The target is a cyclophilin TM1367-like domain-containing protein from unclassified Candidatus Bathyarchaeota.

Target sequence: MSLSRFKVLFEFENGVKVYGELSKIYAPNTVNKLINRLPLDGRVESKDGWLYFIIDHRLSPEKPRRTCEPGWIAYWPLGKAICLFYRSVSLSSPVNRIGDLSSGFEVLAEIPSGTRVRVRTV

Starting nanobody, numbered sequentially along the chain: QVQLQESGGGLVQPGGSLRLSCAASGFTFSSKMMYWVRQAPEKGLEWVSTILSDGSQTYYADSVKGRFTVSRDNAKNTLYLQMNSLKPEDAAQYYCAKNPPGGGSLKDLYRGQGTQVTVSS

Folding the sequences together gives this model.
Amino acid sequence: MSLSRFKVLFEFENGVKVYGELSKIYAPNTVNKLINRLPLDGRVESKDGWLYFIIDHRLSPEKPRRTCEPGWIAYWPLGKAICLFYRSVSLSSPVNRIGDLSSGFEVLAEIPSGTRVRVRTV
Amino acid sequence: QVQLQESGGGLVQPGGSLRLSCAASGFTFSSKMMYWVRQAPEKGLEWVSTILSDGSQTYYADSVKGRFTVSRDNAKNTLYLQMNSLKPEDAAQYYCAKNPPGGGSLKDLYRGQGTQVTVSS
């Protein structure tokens, strides 16, 4: 296992699975703190082009970004949430990019708000 | 008004097959992810299968993977579950389901009346 990159799986209660990778190259402090907390559970809030789930851990801004790209995994300091992007999105508050989703993340567009999700290392 | 009507249940011997159907109305069927869930006596609701709105991807509980096939016909507003190699453990009331408006967890799914599957020798 690389100390700088961590393979993860997002498991949704409706059976959908989406793989990704957290990387310290984007946000080393954020990634280090999050990886020590996995597995994490939450409930999806679906938006237009992205979704998030609250993890109730306050982390500071780190290399904050407001323009987000498809396939990003990010941490949202204001919302205390992990965010998954499947289209380009401009946000009013910034996020810390922390990783990338694997191919097949377009399914995220069909995940309804309220769906339970778990993220864990694999 | 949303209506989901399941059919095709019945009594079958172990190893047998059944095909369930679900007629949907009252919503844009082709735009919604659909589910099969089941409930056996004295047990909680169990997720069985999920199919994307266009049918391009399907997901199954480990207990049914390889034996059950979910499909949909969006032109006929109909959801199907082909169940092969049935086991006594598969006996349950089977429900076609969708998320309510605004989403929700699997416990909040809108379900039809269900159709009973009984597996016995």
């Amino acid at each position: 296992m690389s100390l700088s990159r961590f393979k993860v799986l997002f498991e949704f209660e409706n059976g959908v699975k989406v793989y990704g990778e957290l990387s310290k190259i984007y946000a080393p402090n954020t990634v280090n703190k999050l990886i020590n907390r996995l597995p994490l559970d939450g409930r999806v809030e679906s938006k237009d082009g992205w979704l998030y789930f609250i993890i109730d851990h306050r982390l500071s801004p780190e290399k904050p970004r407001r323009t987000c790209e498809p396939g990003w995994i990010a941490y949202w300091p204001l919302g205390k949430a992990i965010c998954l992007f499947y289209r380009s999105v401009s946000l009013s508050s910034p996020v810390n990019r922390i990783g990338d989703l694997s191919s097949g993340f377009e399914v995220l567009a069909e995940i309804p708000s309220g769906t339970r999700v778990r993220v864990r290392t694999v | 008004q949303v209506q989901l009507q399941e059919s095709g249940g019945g009594l079958v011997q172990p190893g047998g097959s059944l095909r369930l159907s679900c007629a949907a109305s009252g919503f844009t069927f082709s735009s919604k992810m659909m589910y099969w869930v089941r409930q056996a006596p004295e047990k909680g609701l169990e997720w069985v299968s999920t199919i994307l709105s266009d049918g391009s991807q399907t997901y199954y509980a480990d207990s049914v993977k390889g034996r059950f096939t979910v499909s949909r016909d969006n032109a006929k507003n109909t959801l199907y579950l082909q169940m092969n190699s049935l086991k006594p453990e598969d006996a349950a009331q089977y429900y076609c389901a969708k998320n309510p408006p605004g989403g929700g967890s699997l416990k909040d799914l809108y379900r039809g009346q269900g159709t009973q599957v009984t597996v016995s020798s």

All structures and binding outcomes here are computed predictions, and none has been measured.

The first trial swaps the nanobody's Ser31 to Glu in CDR1 and Asn99 to Gly in CDR3. Ser31 has no steady partner, while Asn99 rests against target Pro112. The variant is far less likely to bind, by the model. No reliable complex emerges, so there are no new contacts to explain the drop, and neither swap can be singled out. The starting design remains the baseline.

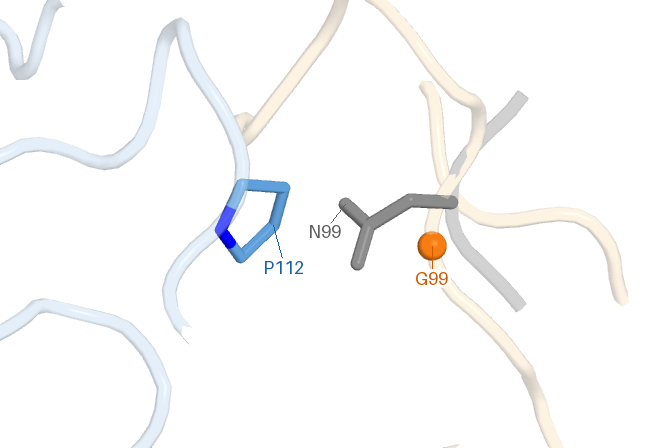
Asn99 to Gly beside target Pro112, with the old side chain in gray, the new residue in orange and the target in blue. Only one of the repeated predictions is pictured each time, with dashes for its possible hydrogen bonds; the discussion ignores those that don't recur across predictions.

The second trial swaps Tyr59 to Trp in CDR2, where the tyrosine lies against target Gly15 and Val16. This is predicted to bind better and becomes the baseline. Trp59 keeps both contacts on that strand and also reaches Val107 on a target helix, while binder Met33 picks up target Val16. The larger ring probably helps by bridging the nonpolar surfaces of strand and helix.

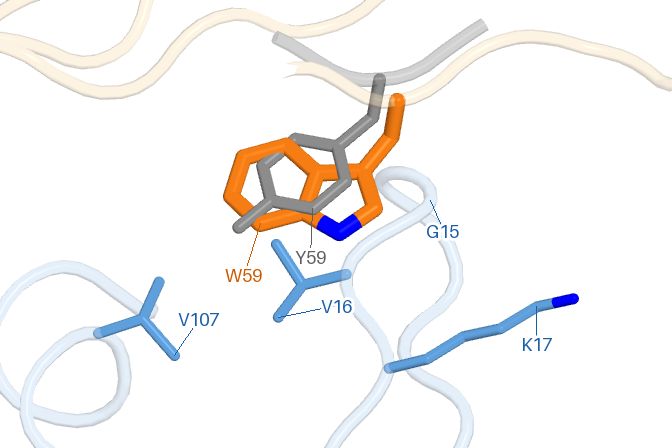
Tyr59 to Trp, with target Gly15, Val16, Lys17 and Val107.

Next comes Thr50 to Pro in CDR2. The threonine hydrogen-bonds to the backbone of target Asn14. The swap is predicted to bind worse. Proline touches target Gly15 and Val16 but cannot donate that bond, and binder Trp47 and Trp59 both lose contact with Gly15. New hydrogen bonds appear elsewhere, apparently without making up for these losses.

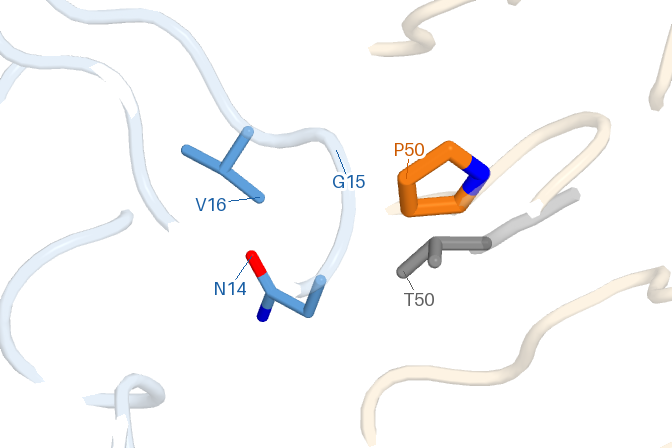
Thr50 to Pro, with target Asn14, Gly15 and Val16.

The fourth trial swaps Asp54 to Asn, at a CDR2 position with no steady target contact in the baseline. By the model, the variant is about as likely to bind as before. Asn54 finds no partner either, which fits the lack of effect, and the baseline keeps Asp.

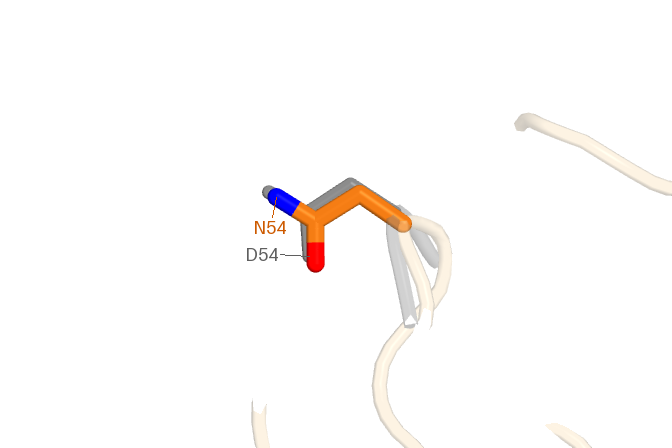
Asp54 to Asn, with no target residue near enough to draw.

The fifth trial swaps the nanobody's Gly104 to Val in CDR3. This glycine shares a backbone-to-backbone hydrogen bond with target Ser113. The variant is predicted to bind worse. Valine contacts target Glu13, Pro112 and Thr115, but the Ser113 bond is gone. Elsewhere in the binder, Tyr35, Gln57 and Trp59 gain hydrogen bonds, while Trp47, Asn99 and Leu106 lose contacts. A short, branched side chain may bury too little surface to pay for the rearrangement.

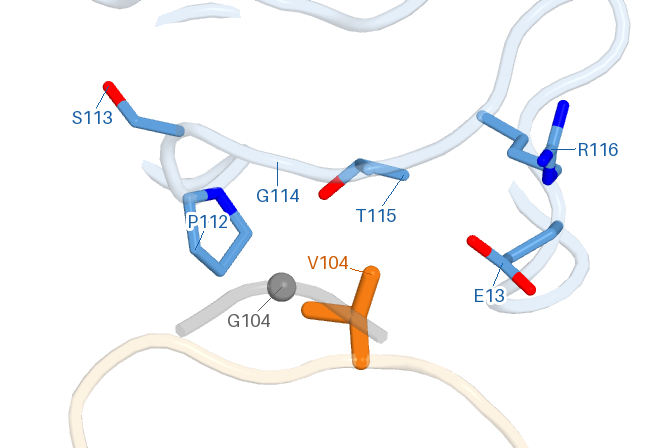
Binder Gly104 to Val, with target Glu13 and the stretch from Pro112 to Arg116.

The sixth trial combines Lys32 to Arg and Met33 to Arg in CDR1 with Ser53 to Lys in CDR2. Lys32 only grazes target Glu110, Met33 lies against target Val16 and Glu110, and Ser53 hydrogen-bonds to Glu110 through both backbone and side chain. The combination is predicted to bind far worse, and the model cannot place it with confidence. Positive charge near a glutamate sounds attractive, but these long side chains may disrupt a close fit. Their individual effects cannot be separated here.

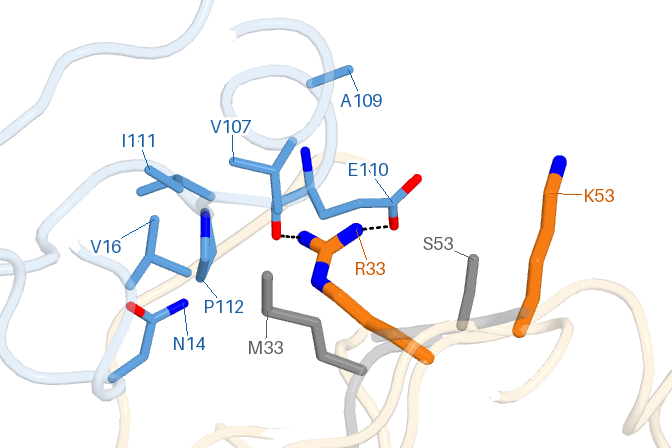
Met33 to Arg and Ser53 to Lys, with target residues including Val16, Val107 and Glu110.

The seventh trial swaps Leu52 to Tyr in CDR2, where leucine sits against Val107 and Glu110 of the target helix. By the model, this nanobody is much less likely to bind. It has no dependable docked structure, so the reason is a guess: a long, rigid ring may not fit the space that leucine fills.

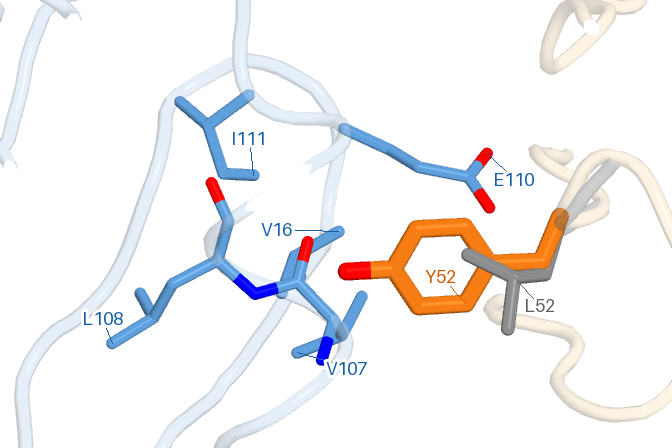
Leu52 to Tyr laid onto the baseline's pose, with target Val16, Val107, Leu108, Glu110 and Ile111.

The eighth trial swaps Met33 to Phe, replacing the flexible side chain that touches target Val16 and Glu110. The result is predicted to bind far worse. Phe33 keeps those partners and adds target Val107 and Ile111, but binder Leu52 loses its contact with Val107. The ring may be crowding a useful neighbor, although the contacts alone do not explain so large a drop.

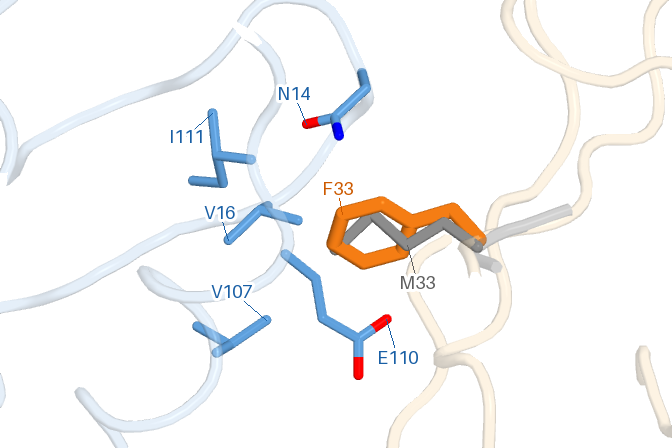
Met33 to Phe, with target Asn14, Val16, Val107, Glu110 and Ile111.

The ninth trial pairs Asp54 to Asn with Gly104 to Phe. In the baseline, Asp54 has no steady partner and binder Gly104 makes the backbone bond to target Ser113. This pair is more likely to bind, by the model, and both swaps enter the baseline.

Asn54 still makes no steady contact, while Phe104 trades the Ser113 bond for packing against target Glu13 and Asn14. Since Asp54 to Asn changes little alone, Phe104 is the likely source of the gain. Binder Tyr35 gains a hydrogen bond to target Asn14, and Gln57 gains one to the backbone of the target's own Gly104, while binder Trp47, Asn99 and Leu106 lose contacts. Those shifts also occur with valine, so the difference probably lies in the broad ring covering the Glu13 and Asn14 loop.

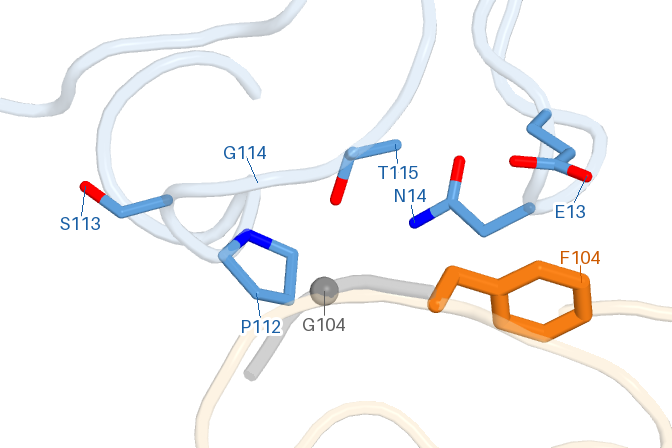
Binder Gly104 to Phe, with target Glu13, Asn14 and Pro112 through Thr115.

The tenth trial swaps Asn99 to Tyr. The asparagine now only brushes target Pro112. The variant is predicted to bind worse. Tyr99 reaches target Asn14, but binder Phe104 leaves Glu13 and Asn14 for target Gly114, and Met33 loses target Val16. The two CDR3 rings seem to compete for the same patch.

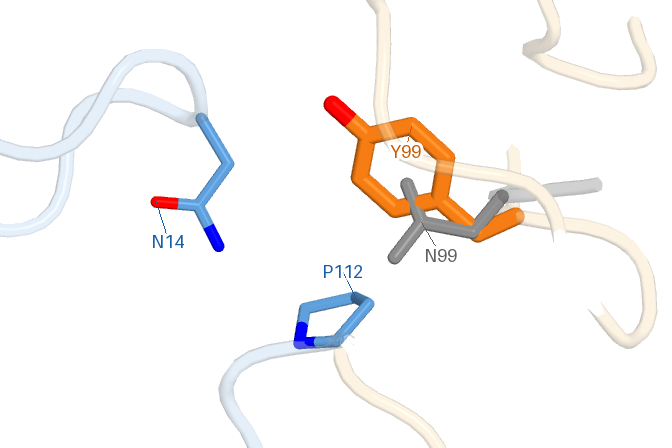
Asn99 to Tyr, with target Asn14 and Pro112.

The eleventh trial swaps Gln57 to Asn in CDR2. The glutamine touches target Gly104 and hydrogen-bonds to its backbone and to target Glu106. The variant is predicted to bind about equally well, so the baseline stands. The shorter amide gives up those bonds and meets target Val107, while binder Asn99 regains target Pro112. Either the changes offset each other or the bonds contribute little.

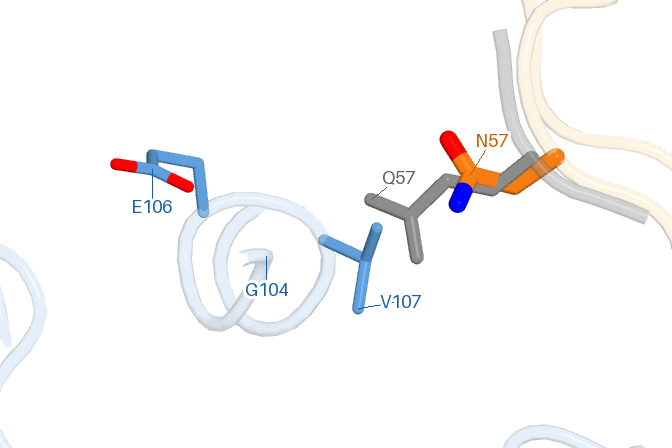
Gln57 to Asn, with target Gly104, Glu106 and Val107.

The twelfth trial combines Trp59 to Leu with Phe104 to Asn. Trp59 covers target Gly15, Val16 and Val107, and Phe104 covers target Glu13 and Asn14. The model makes this variant far less likely to bind and finds no convincing arrangement for it. Losing both broad aromatic surfaces is a plausible cause, given the earlier trials, but the share due to each is unknown.

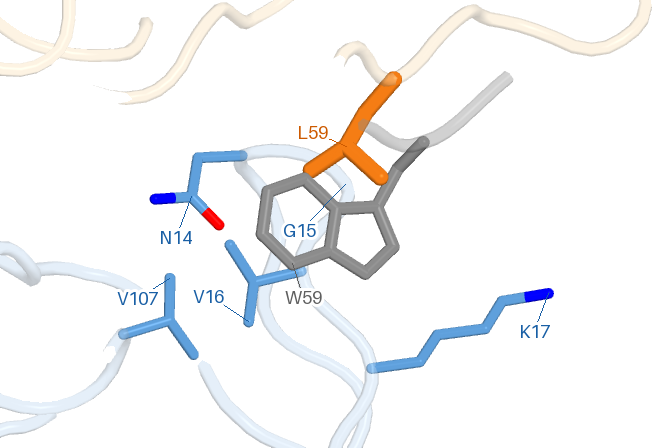
Trp59 to Leu, with target Asn14 through Lys17 and Val107.

The thirteenth trial brings together Met33 to Leu, Asn99 to Gly and Gly102 to Arg. Met33 contacts target Val16 and Glu110, while in CDR3 Asn99 skims target Pro112 and Gly102 skims target Ser113. The trio is predicted to bind better and becomes the baseline.

Leu33 keeps only Glu110, Gly99 has no steady partner, and Arg102 makes glancing contact with target Glu45, Pro112 and Ser113. These contacts do not readily explain the gain, and no single swap can take the credit. Attraction between Arg102 and Glu45 or a more relaxed loop might contribute. Asn99 to Gly also appears in the first trial, so a swap from a poor combination can still belong to a favorable one.

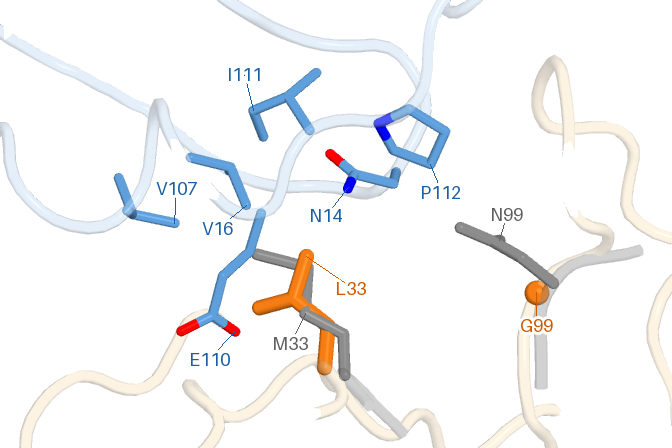
Met33 to Leu and Asn99 to Gly, with target residues including Val16, Glu110 and Pro112.

The fourteenth trial swaps Ser53 to Arg, where serine's backbone and hydroxyl both hydrogen-bond to target Glu110. The variant is less likely to bind, by the model. Arg53 keeps the backbone bond, lies along Glu110 and forms a salt bridge with it, and binder Arg102 settles against target Ser113. The contacts look favorable, so the cause is uncertain. Immobilizing and desolvating a long arginine may cost more than the bridge returns.

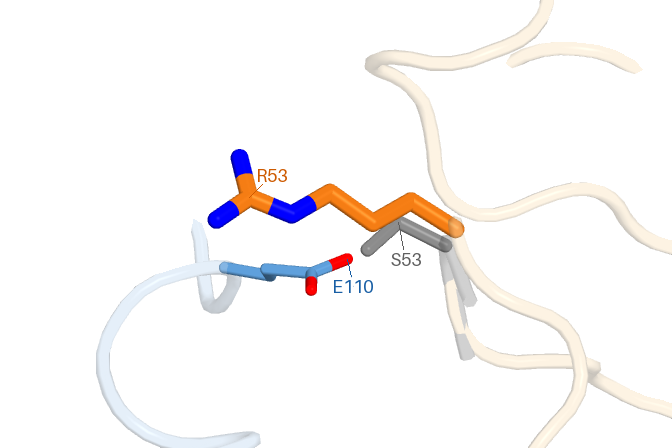
Ser53 to Arg, with target Glu110.

The fifteenth trial combines Ser53 to Arg with Tyr35 to Thr in CDR1. Ser53 holds target Glu110 as before, and Tyr35 both leans on and hydrogen-bonds to target Asn14. The pair is predicted to bind far worse, with no trustworthy complex. Arg53 alone still docks and costs less, so the additional drop points to position 35, where threonine is probably too short to reach Asn14.

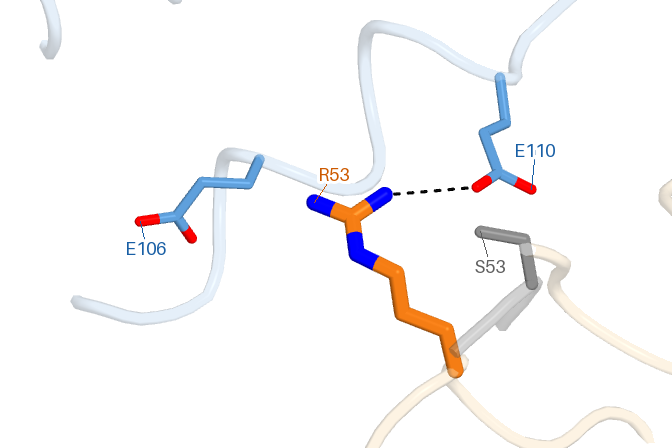
Ser53 to Arg, with target Glu106 and Glu110.

The best design overall comes from the thirteenth trial. It carries Met33 to Leu, Asp54 to Asn, Tyr59 to Trp, Asn99 to Gly, Gly102 to Arg and Gly104 to Phe. It is predicted to bind far better than the starting nanobody, with a confidently modelled interface.

Its sequence: QVQLQESGGGLVQPGGSLRLSCAASGFTFSSKLMYWVRQAPEKGLEWVSTILSNGSQTWYADSVKGRFTVSRDNAKNTLYLQMNSLKPEDAAQYYCAKGPPRGFSLKDLYRGQGTQVTVSS

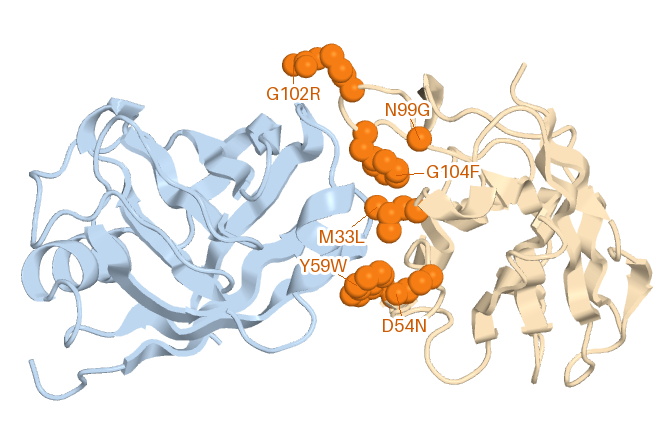
The whole final complex, with the target in pale blue, the nanobody in pale orange and the side chains that differ from the start as orange spheres.

For this target, the predictions favor large aromatics at two binder positions. Trp59 spans target Gly15 through Lys17 and Val107, with a hydrogen bond to the Lys17 backbone, and Phe104 covers target Glu13 and Asn14. Around them, binder Tyr35 and Thr50 hydrogen-bond to Asn14, framework Trp47 touches Gly15, and binder Gly103 supplies a backbone bond to target Ser113. Facing target Val107 and Glu110, the predictions favor aliphatic side chains at binder positions 33 and 52, and a small hydrogen-bonding serine at 53. Positions 54 and 57 tolerate the conservative swaps tried.

The predictions argue against aromatic rings at 33, 52 and 99, proline at 50, valine at 104, arginine at 53 and probably a short side chain at 35. Extra contacts, even a salt bridge to target Glu110, do not ensure better predicted binding, so check what each new side chain displaces.